# Designing a nanobody against an MqsR family toxin

A cysteine sits on a helix near the N-terminus of this target, with a glutamate one turn before it and a lysine right beside it. It gives the site a small nonpolar spot amid charged side chains. The target is an MqsR family toxin from a type II toxin-antitoxin system of Megamonas hypermegale, and the binder is a nanobody of 126 residues.

Target sequence: MSSIDDIEEFLCKVRVLIANNKFRFLKKRKKNMISLALLGLTPEDIPEIIAELRYENYSSGPEDDRDREDKNCIWVFGYQYEEYEIYIKLKITTEELLNISFHIAEYPMKYPHKN

Starting nanobody: DVQLVESGGGLVQAGGSLRLSCAASGFTFRTYLMYWGRQAPGKGREWVSGILGDDDATAYASSVKGRFTISRDNAKNTLYLQMNNLKPEDTALYYCVKSQSASFAQPVRSPSGLYWGQGTQVTVSS

Numbering runs sequentially along each chain and follows no antibody scheme. All structures here are computed, and all outcomes are judged from the modelled interface rather than measured.

At the start, the nanobody's CDR3 lies along the target helix from Asp5 to Leu17. CDR1 meets target Cys12 and Lys13, and CDR2 reaches target Val16 and Asn20. Framework Arg45 forms salt bridges with target Asp5 and Glu8. Each mutant is compared with the template, meaning the best design so far.

## Ser99→Leu/Ala102→Ser/Ala105→Thr/Val108→Pro

With Ser99→Leu/Ala102→Ser/Ala105→Thr/Val108→Pro, all in CDR3, predicted affinity rises. Ser99 reaches only target Glu9, whereas the larger leucine also covers Cys12 and Lys13. Position 105 trades a backbone hydrogen bond to target Lys13 for contact with Thr93 and Thr94, in a loop beside the helix. Pro108 rests against target Asp6, Glu9 and Trp75, where valine had no steady partner. Position 102 makes no lasting contact either way, while the binder's Ser101 gains a backbone hydrogen bond to target Glu9.

Broader packing is a plausible cause, although this mutant cannot apportion the credit. It becomes the template, carrying all four substitutions forward.

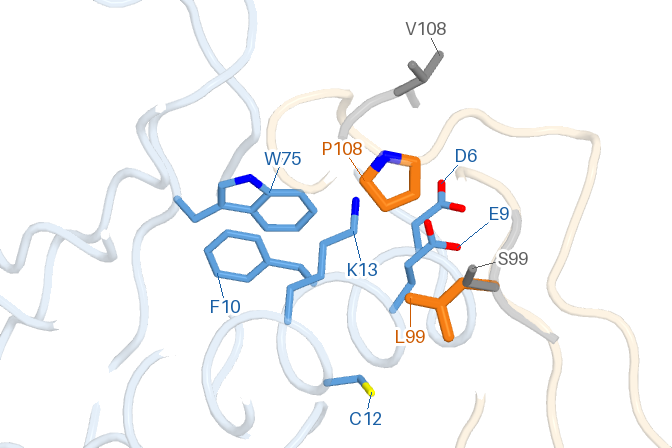
Val108→Pro and Ser99→Leu near target Asp6, Glu9, Cys12, Lys13 and Trp75, with the old binder laid onto the new pose, old side chains in gray, new ones in orange and target residues in blue. Each close-up shows one of several predicted models, with close polar atoms joined by dashes; the text goes by what most predictions agree on, which may be fewer bonds.

## Leu52→Ala/Phe104→Glu/Ser110→Glu/Ser112→Val

Leu52→Ala/Phe104→Glu/Ser110→Glu/Ser112→Val falls far behind in the prediction, with no reliable placement on the target. In the template, CDR2 Leu52 grazes target Val16. In CDR3, Phe104 lies against target Lys13, Val16 and Leu17, Ser110 hydrogen-bonds to target Asp6, and Ser112 has no steady partner. The glutamates would put negative charge on a largely nonpolar patch and beside an aspartate. Either could be costly, but neither is tested alone. The template stays.

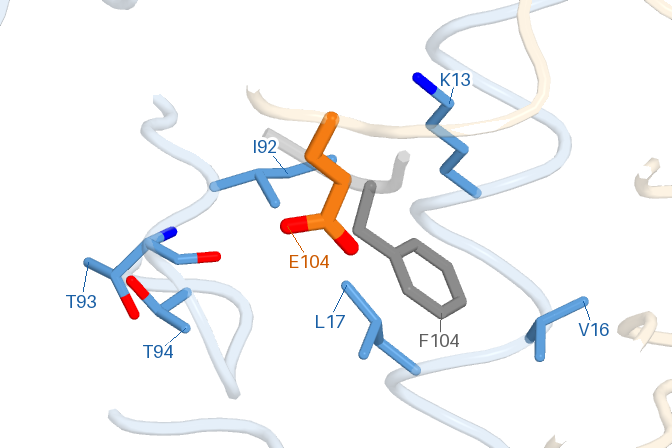
Phe104→Glu with target Lys13, Val16, Leu17 and Ile92 to Thr94.

## Ala57→His

Ala57→His in CDR2 leaves predicted binding essentially unchanged. Alanine only brushes target Val16 and Asn20, while histidine settles against Asn20. This edge of the site seems to have room for a ring without rewarding it, and Ala57 is kept.

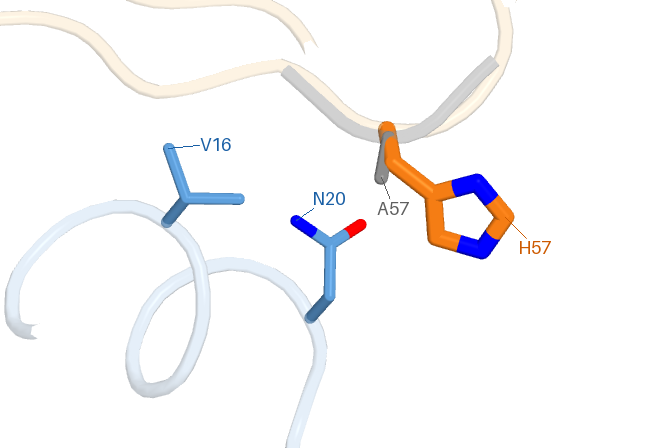
Ala57→His beside target Val16 and Asn20.

## Tyr35→His

Tyr35→His, at the end of CDR1, reduces predicted binding. Both rings touch target Cys12, but the binder's Ala59 loses its contact with target Arg15. The smaller, more polar histidine probably covers the cysteine less well and may let the neighbouring surface shift. Tyr35 remains.

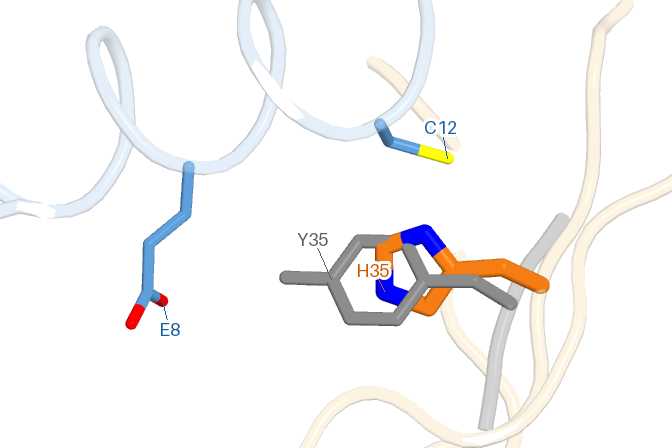
Tyr35→His near target Glu8 and Cys12.

## Ser110→Thr

For Ser110→Thr in CDR3, the prediction is about level with the template. Serine's hydrogen bond to target Asp6 gives way to a glancing contact. The bond appears to be worth little, as is common where water can replace either partner. The substitution is not adopted.

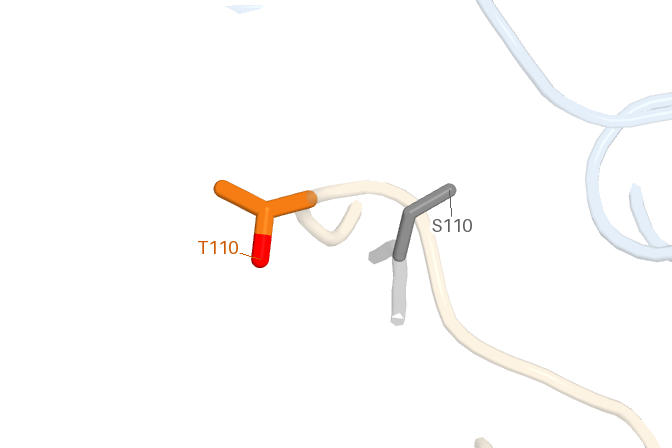
Ser110→Thr, with the old binder laid onto the new pose and no target residue close enough to be drawn.

## Thr58→Tyr

Thr58→Tyr in CDR2 makes no clear difference to predicted affinity. Both residues hydrogen-bond to target Asn20 through their backbone, and neighbouring Ala57 now sits closer against that asparagine. A main-chain bond can survive a very different side chain, which probably explains the tolerance. Thr58 stays.

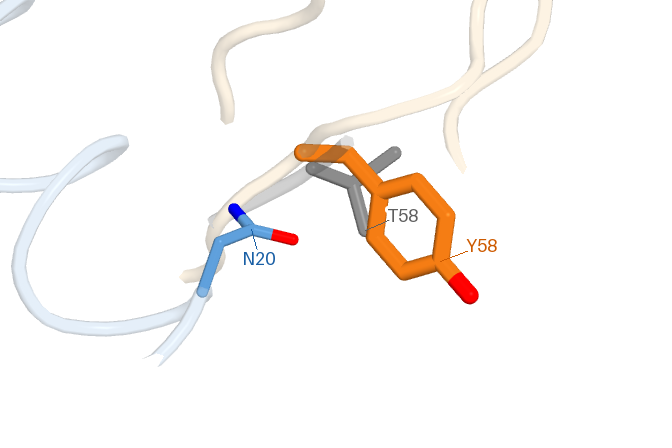
Thr58→Tyr beside target Asn20.

## Phe104→Leu

Phe104→Leu in CDR3 is predicted to stabilize the complex. Phenylalanine touches target Lys13, Val16 and Leu17, while leucine holds steadily only to Lys13. Elsewhere, the binder's Ala57 gains contact with target Asn20. These contacts do not readily explain the gain, though a smaller hydrophobic side chain may let the loop sit more comfortably. Leu104 joins the template.

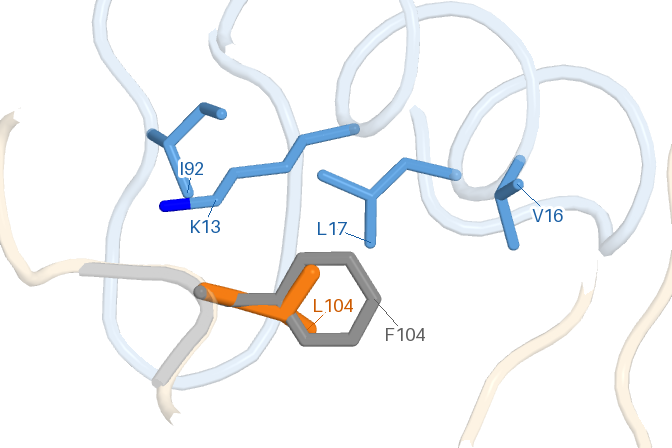
Phe104→Leu among target Lys13, Val16, Leu17 and Ile92.

## Ser101→Glu/Thr105→Gly/Pro108→Ile/Gly113→Ser

The CDR3 mutant Ser101→Glu/Thr105→Gly/Pro108→Ile/Gly113→Ser shows a steep fall in predicted affinity. Ser101 hydrogen-bonds to target Glu9 and Lys13, but glutamate there keeps no steady contact, perhaps repelled by Glu9. Gly105 only skims target Ile92, Thr93 and Thr94, which threonine covered. Ile108 leaves target Asp6 and adds Phe10 and Lys13, while position 113 shifts its faint contact from target Asp5 to Glu9.

The binder's Leu104 gains target Leu17, and its Gln100 loses a hydrogen bond to target Asp6. The losses at 101 and 105 are likely suspects, but the effects cannot be separated here. The mutant is set aside.

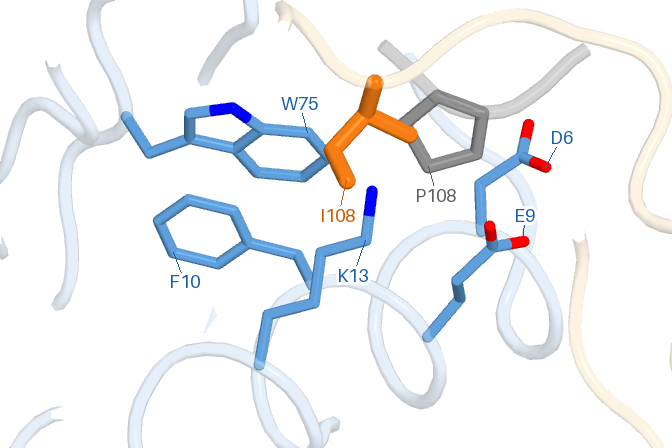
Pro108→Ile with target Asp6, Glu9, Phe10, Lys13 and Trp75.

## Leu99→Met

Leu99→Met in CDR3 comes out behind in the prediction. In the current template, leucine lies against target Glu9 and Lys13. Methionine touches Glu9 and Cys12 instead, and the binder's Ser110 loses its hydrogen bond to target Asp6. Both side chains are hydrophobic, so shape may be the issue: branched leucine could fit the helix better than a flexible, unbranched chain. Leu99 is retained.

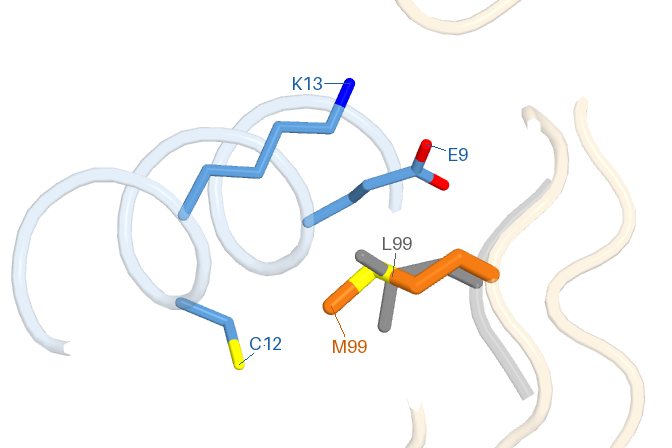
Leu99→Met facing target Glu9, Cys12 and Lys13.

## Leu114→Glu

With Leu114→Glu, late in CDR3, predicted affinity falls. Leucine rests against target Asp5 and Glu9 and makes a backbone hydrogen bond to Asp5. Glutamate keeps none of this, and the binder's Arg45 also loses its salt bridge to target Glu8. Charge repulsion from this acidic end of the helix is the likely reason. Leu114 stays.

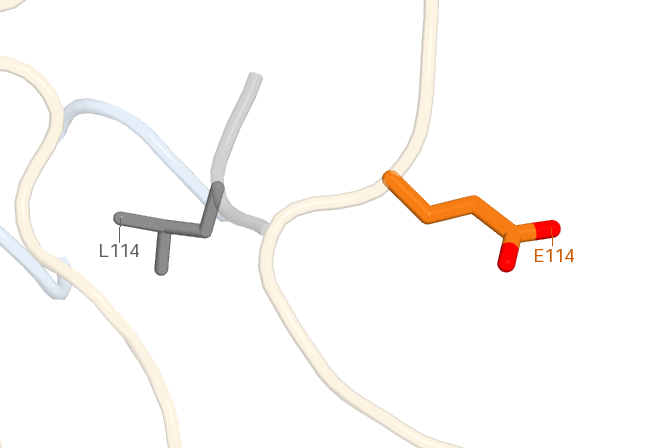
Leu114→Glu, with the old binder laid onto the new pose and no target residue near enough to be drawn.

## Leu52→Ser

Leu52→Ser in CDR2 improves predicted binding. Leucine touches target Val16, whereas serine has no steady partner, so the gains lie elsewhere. The binder's Leu104 now reaches target Val16 and Leu17, and its Thr105 hydrogen-bonds to the backbone of target Thr94. In exchange, binder Arg45, Ala57 and Leu99 lose their respective contacts with target Asp5, Asn20 and Lys13.

One reading is that removing bulk near Val16 lets CDR3 settle more closely onto the target. A residue that makes a contact may still obstruct a better arrangement. Ser52 is carried into the template.

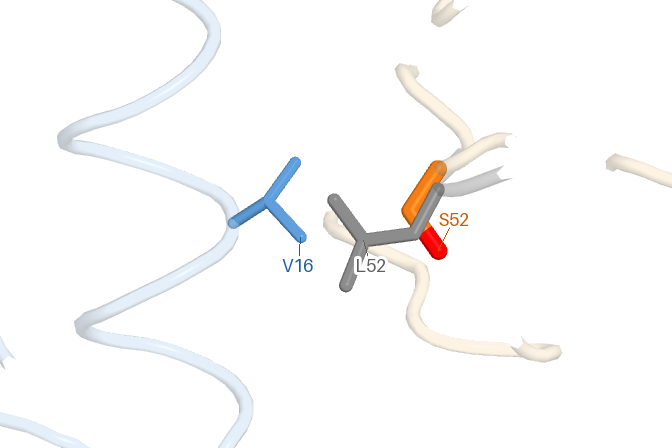
Leu52→Ser near target Val16.

## Tyr35→Lys/Leu99→Gln/Leu104→Met/Ser112→Tyr

Tyr35→Lys/Leu99→Gln/Leu104→Met/Ser112→Tyr is predicted to destabilize the complex severely, and its binding position is too uncertain to interpret. In the template, Tyr35 and Leu99 both cover target Cys12, and Leu104 spans target Lys13, Val16 and Leu17. Ser112 lightly touches target Ser3 and Asp6. Placing charged and polar groups over the cysteine plausibly spoils the nonpolar centre, although the methionine and the bulky tyrosine may contribute. None of these substitutions is kept.

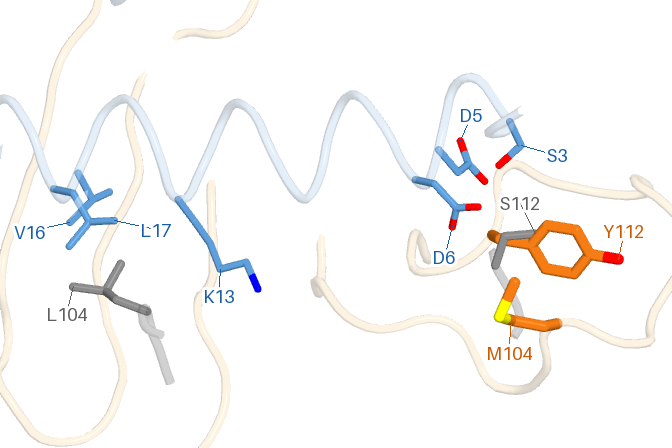
Leu104→Met and Ser112→Tyr, with the mutant laid onto the template's pose near target Ser3, Asp5, Asp6, Lys13, Val16 and Leu17.

## Ser101→Leu

Ser101→Leu in CDR3 sharply reduces predicted binding and leaves no dependable model of the complex. Serine lies against target Lys13, hydrogen-bonds to both Glu9 and Lys13, and binds Glu9 through its backbone as well. Its hydroxyl can both donate and accept hydrogen bonds, which suits a place between opposite charges. Leucine's side chain can do neither and is probably too large. Ser101 remains.

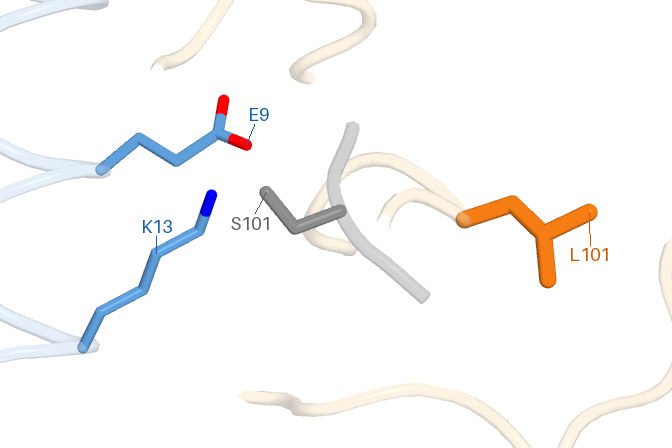
Ser101→Leu with target Glu9 and Lys13.

## Ala59→Trp/Gln106→Asp/Pro107→Asp/Leu114→Arg

Ala59→Trp/Gln106→Asp/Pro107→Asp/Leu114→Arg comes out far behind in the prediction. In CDR2, Trp59 adds target Ala19 to alanine's contacts with Arg15 and Val16. In CDR3, Asp106 preserves the backbone hydrogen bond to target Lys13, and position 107 moves its slight contact from target Lys13 to Asn72. Arg114 forms salt bridges with target Asp6 and Glu9 and still touches Asp5, but lacks leucine's backbone bond to it.

Meanwhile, framework Arg45 loses its salt bridge to target Glu8 and its backbone bond to target Arg54, and framework Trp47 shifts from target Arg15 to Glu8. The new contacts may come at the cost of displacing the framework, though no single substitution can be blamed. The template is unchanged.

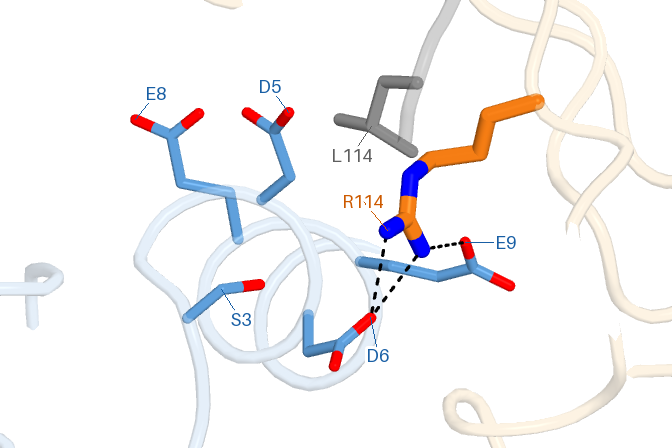
Leu114→Arg near target Ser3, Asp5, Asp6, Glu8 and Glu9.

## Ala57→Thr

Predicted affinity drops with Ala57→Thr in CDR2. Threonine presses against target Val16, Ala19 and Asn20, a surface that alanine hardly reaches. Binder Arg45, Leu99 and Gln100 also regain contacts with target Asp5, Lys13 and Asp6, respectively. However, binder Thr58 loses its backbone bond to target Asn20, Leu104 leaves target Val16, and Thr105 loses its bond to target Thr94.

Histidine was tolerated here in an earlier template, so size alone is an unlikely explanation. Threonine branches close to the backbone and may undo the arrangement that came with Ser52. Ala57 stays.

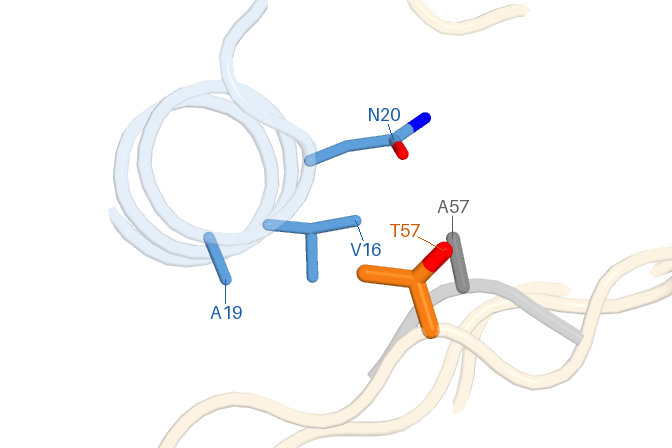
Ala57→Thr beside target Val16, Ala19 and Asn20.

## Thr105→Ala

Thr105→Ala, which restores the starting residue in CDR3, causes a large fall in predicted affinity. Threonine lies along target Ile92 to Glu95 and hydrogen-bonds to the backbone of Thr94. Alanine keeps only a contact with Thr94. Gains between binder Leu99 and Ser103 and target Lys13, and between binder Gln100 and target Asp6, do not compensate.

This mutant isolates one of the first mutant's substitutions and shows that it matters in the present template. Threonine's hydroxyl and methyl probably work together to hold the target loop, and it is retained.

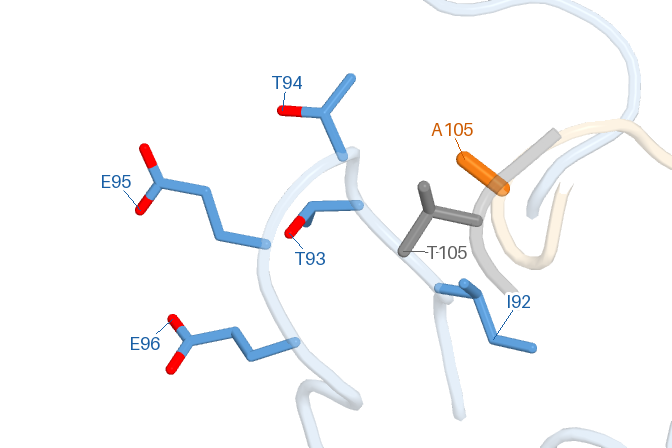
Thr105→Ala with target Ile92, Thr93, Thr94, Glu95 and Glu96.

## Ser101→Val

Ser101→Val in CDR3 is predicted to destabilize the complex greatly. The backbone hydrogen bond to target Glu9 survives, but the side-chain bonds to Glu9 and Lys13 disappear, along with the packing against Lys13. Binder Leu33 gains contact with target Cys12, and Arg45 adds contacts with target Asp5 and Glu8, without making up the loss. Valine is smaller than leucine yet also fares badly, which suggests that the hydroxyl itself matters. Ser101 is kept.

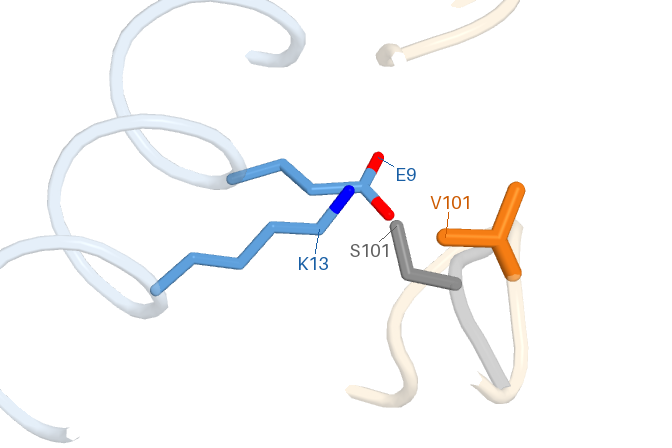
Ser101→Val with target Glu9 and Lys13.

## The resulting design

The best design is the template that gained Ser52. It carries Leu52→Ser/Ser99→Leu/Ala102→Ser/Phe104→Leu/Ala105→Thr/Val108→Pro, and its predicted binding is far better than that of the starting nanobody, with a confidently modelled interface.

Final nanobody: DVQLVESGGGLVQAGGSLRLSCAASGFTFRTYLMYWGRQAPGKGREWVSGISGDDDATAYASSVKGRFTISRDNAKNTLYLQMNNLKPEDTALYYCVKLQSSSLTQPPRSPSGLYWGQGTQVTVSS

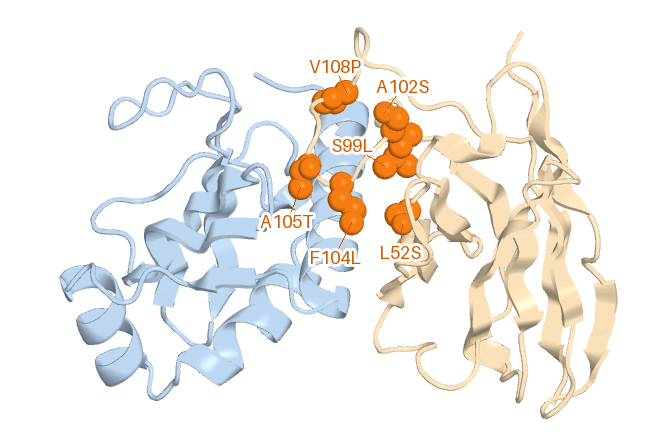
The whole final complex, with the target in pale blue, the binder in pale orange and side chains that differ from the start as orange spheres.

## What this target wants from a binder

The predictions favor a binder that holds both the N-terminal helix and the loop beside it. The clearest preferences are for small hydroxyl-bearing residues: serine at 101 to bridge target Glu9 and Lys13, and threonine at 105 to engage target Ile92 to Glu95.

Around these, the models favor well-fitted, largely nonpolar side chains. Tyr35 and Leu99 cover target Cys12, Leu104 lies across target Lys13, Val16 and Leu17, and Leu114 rests against target Asp5 and Glu9. Framework Arg45 and Trp47 support the modelled interface at target Glu8, Cys12 and Arg15, though neither is varied here. Near target Val16, serine at 52 and alanine at 57 appear to leave room for CDR3.

The predictions argue against nonpolar residues at 101, trimming 105, negative charge at 114, histidine at 35, methionine at 99 and threonine at 57. Positions 58 and 110 tolerate the substitutions tried, without benefit. Extra contacts at the edge of the site are not favored when they disturb the hold on the helix and loop.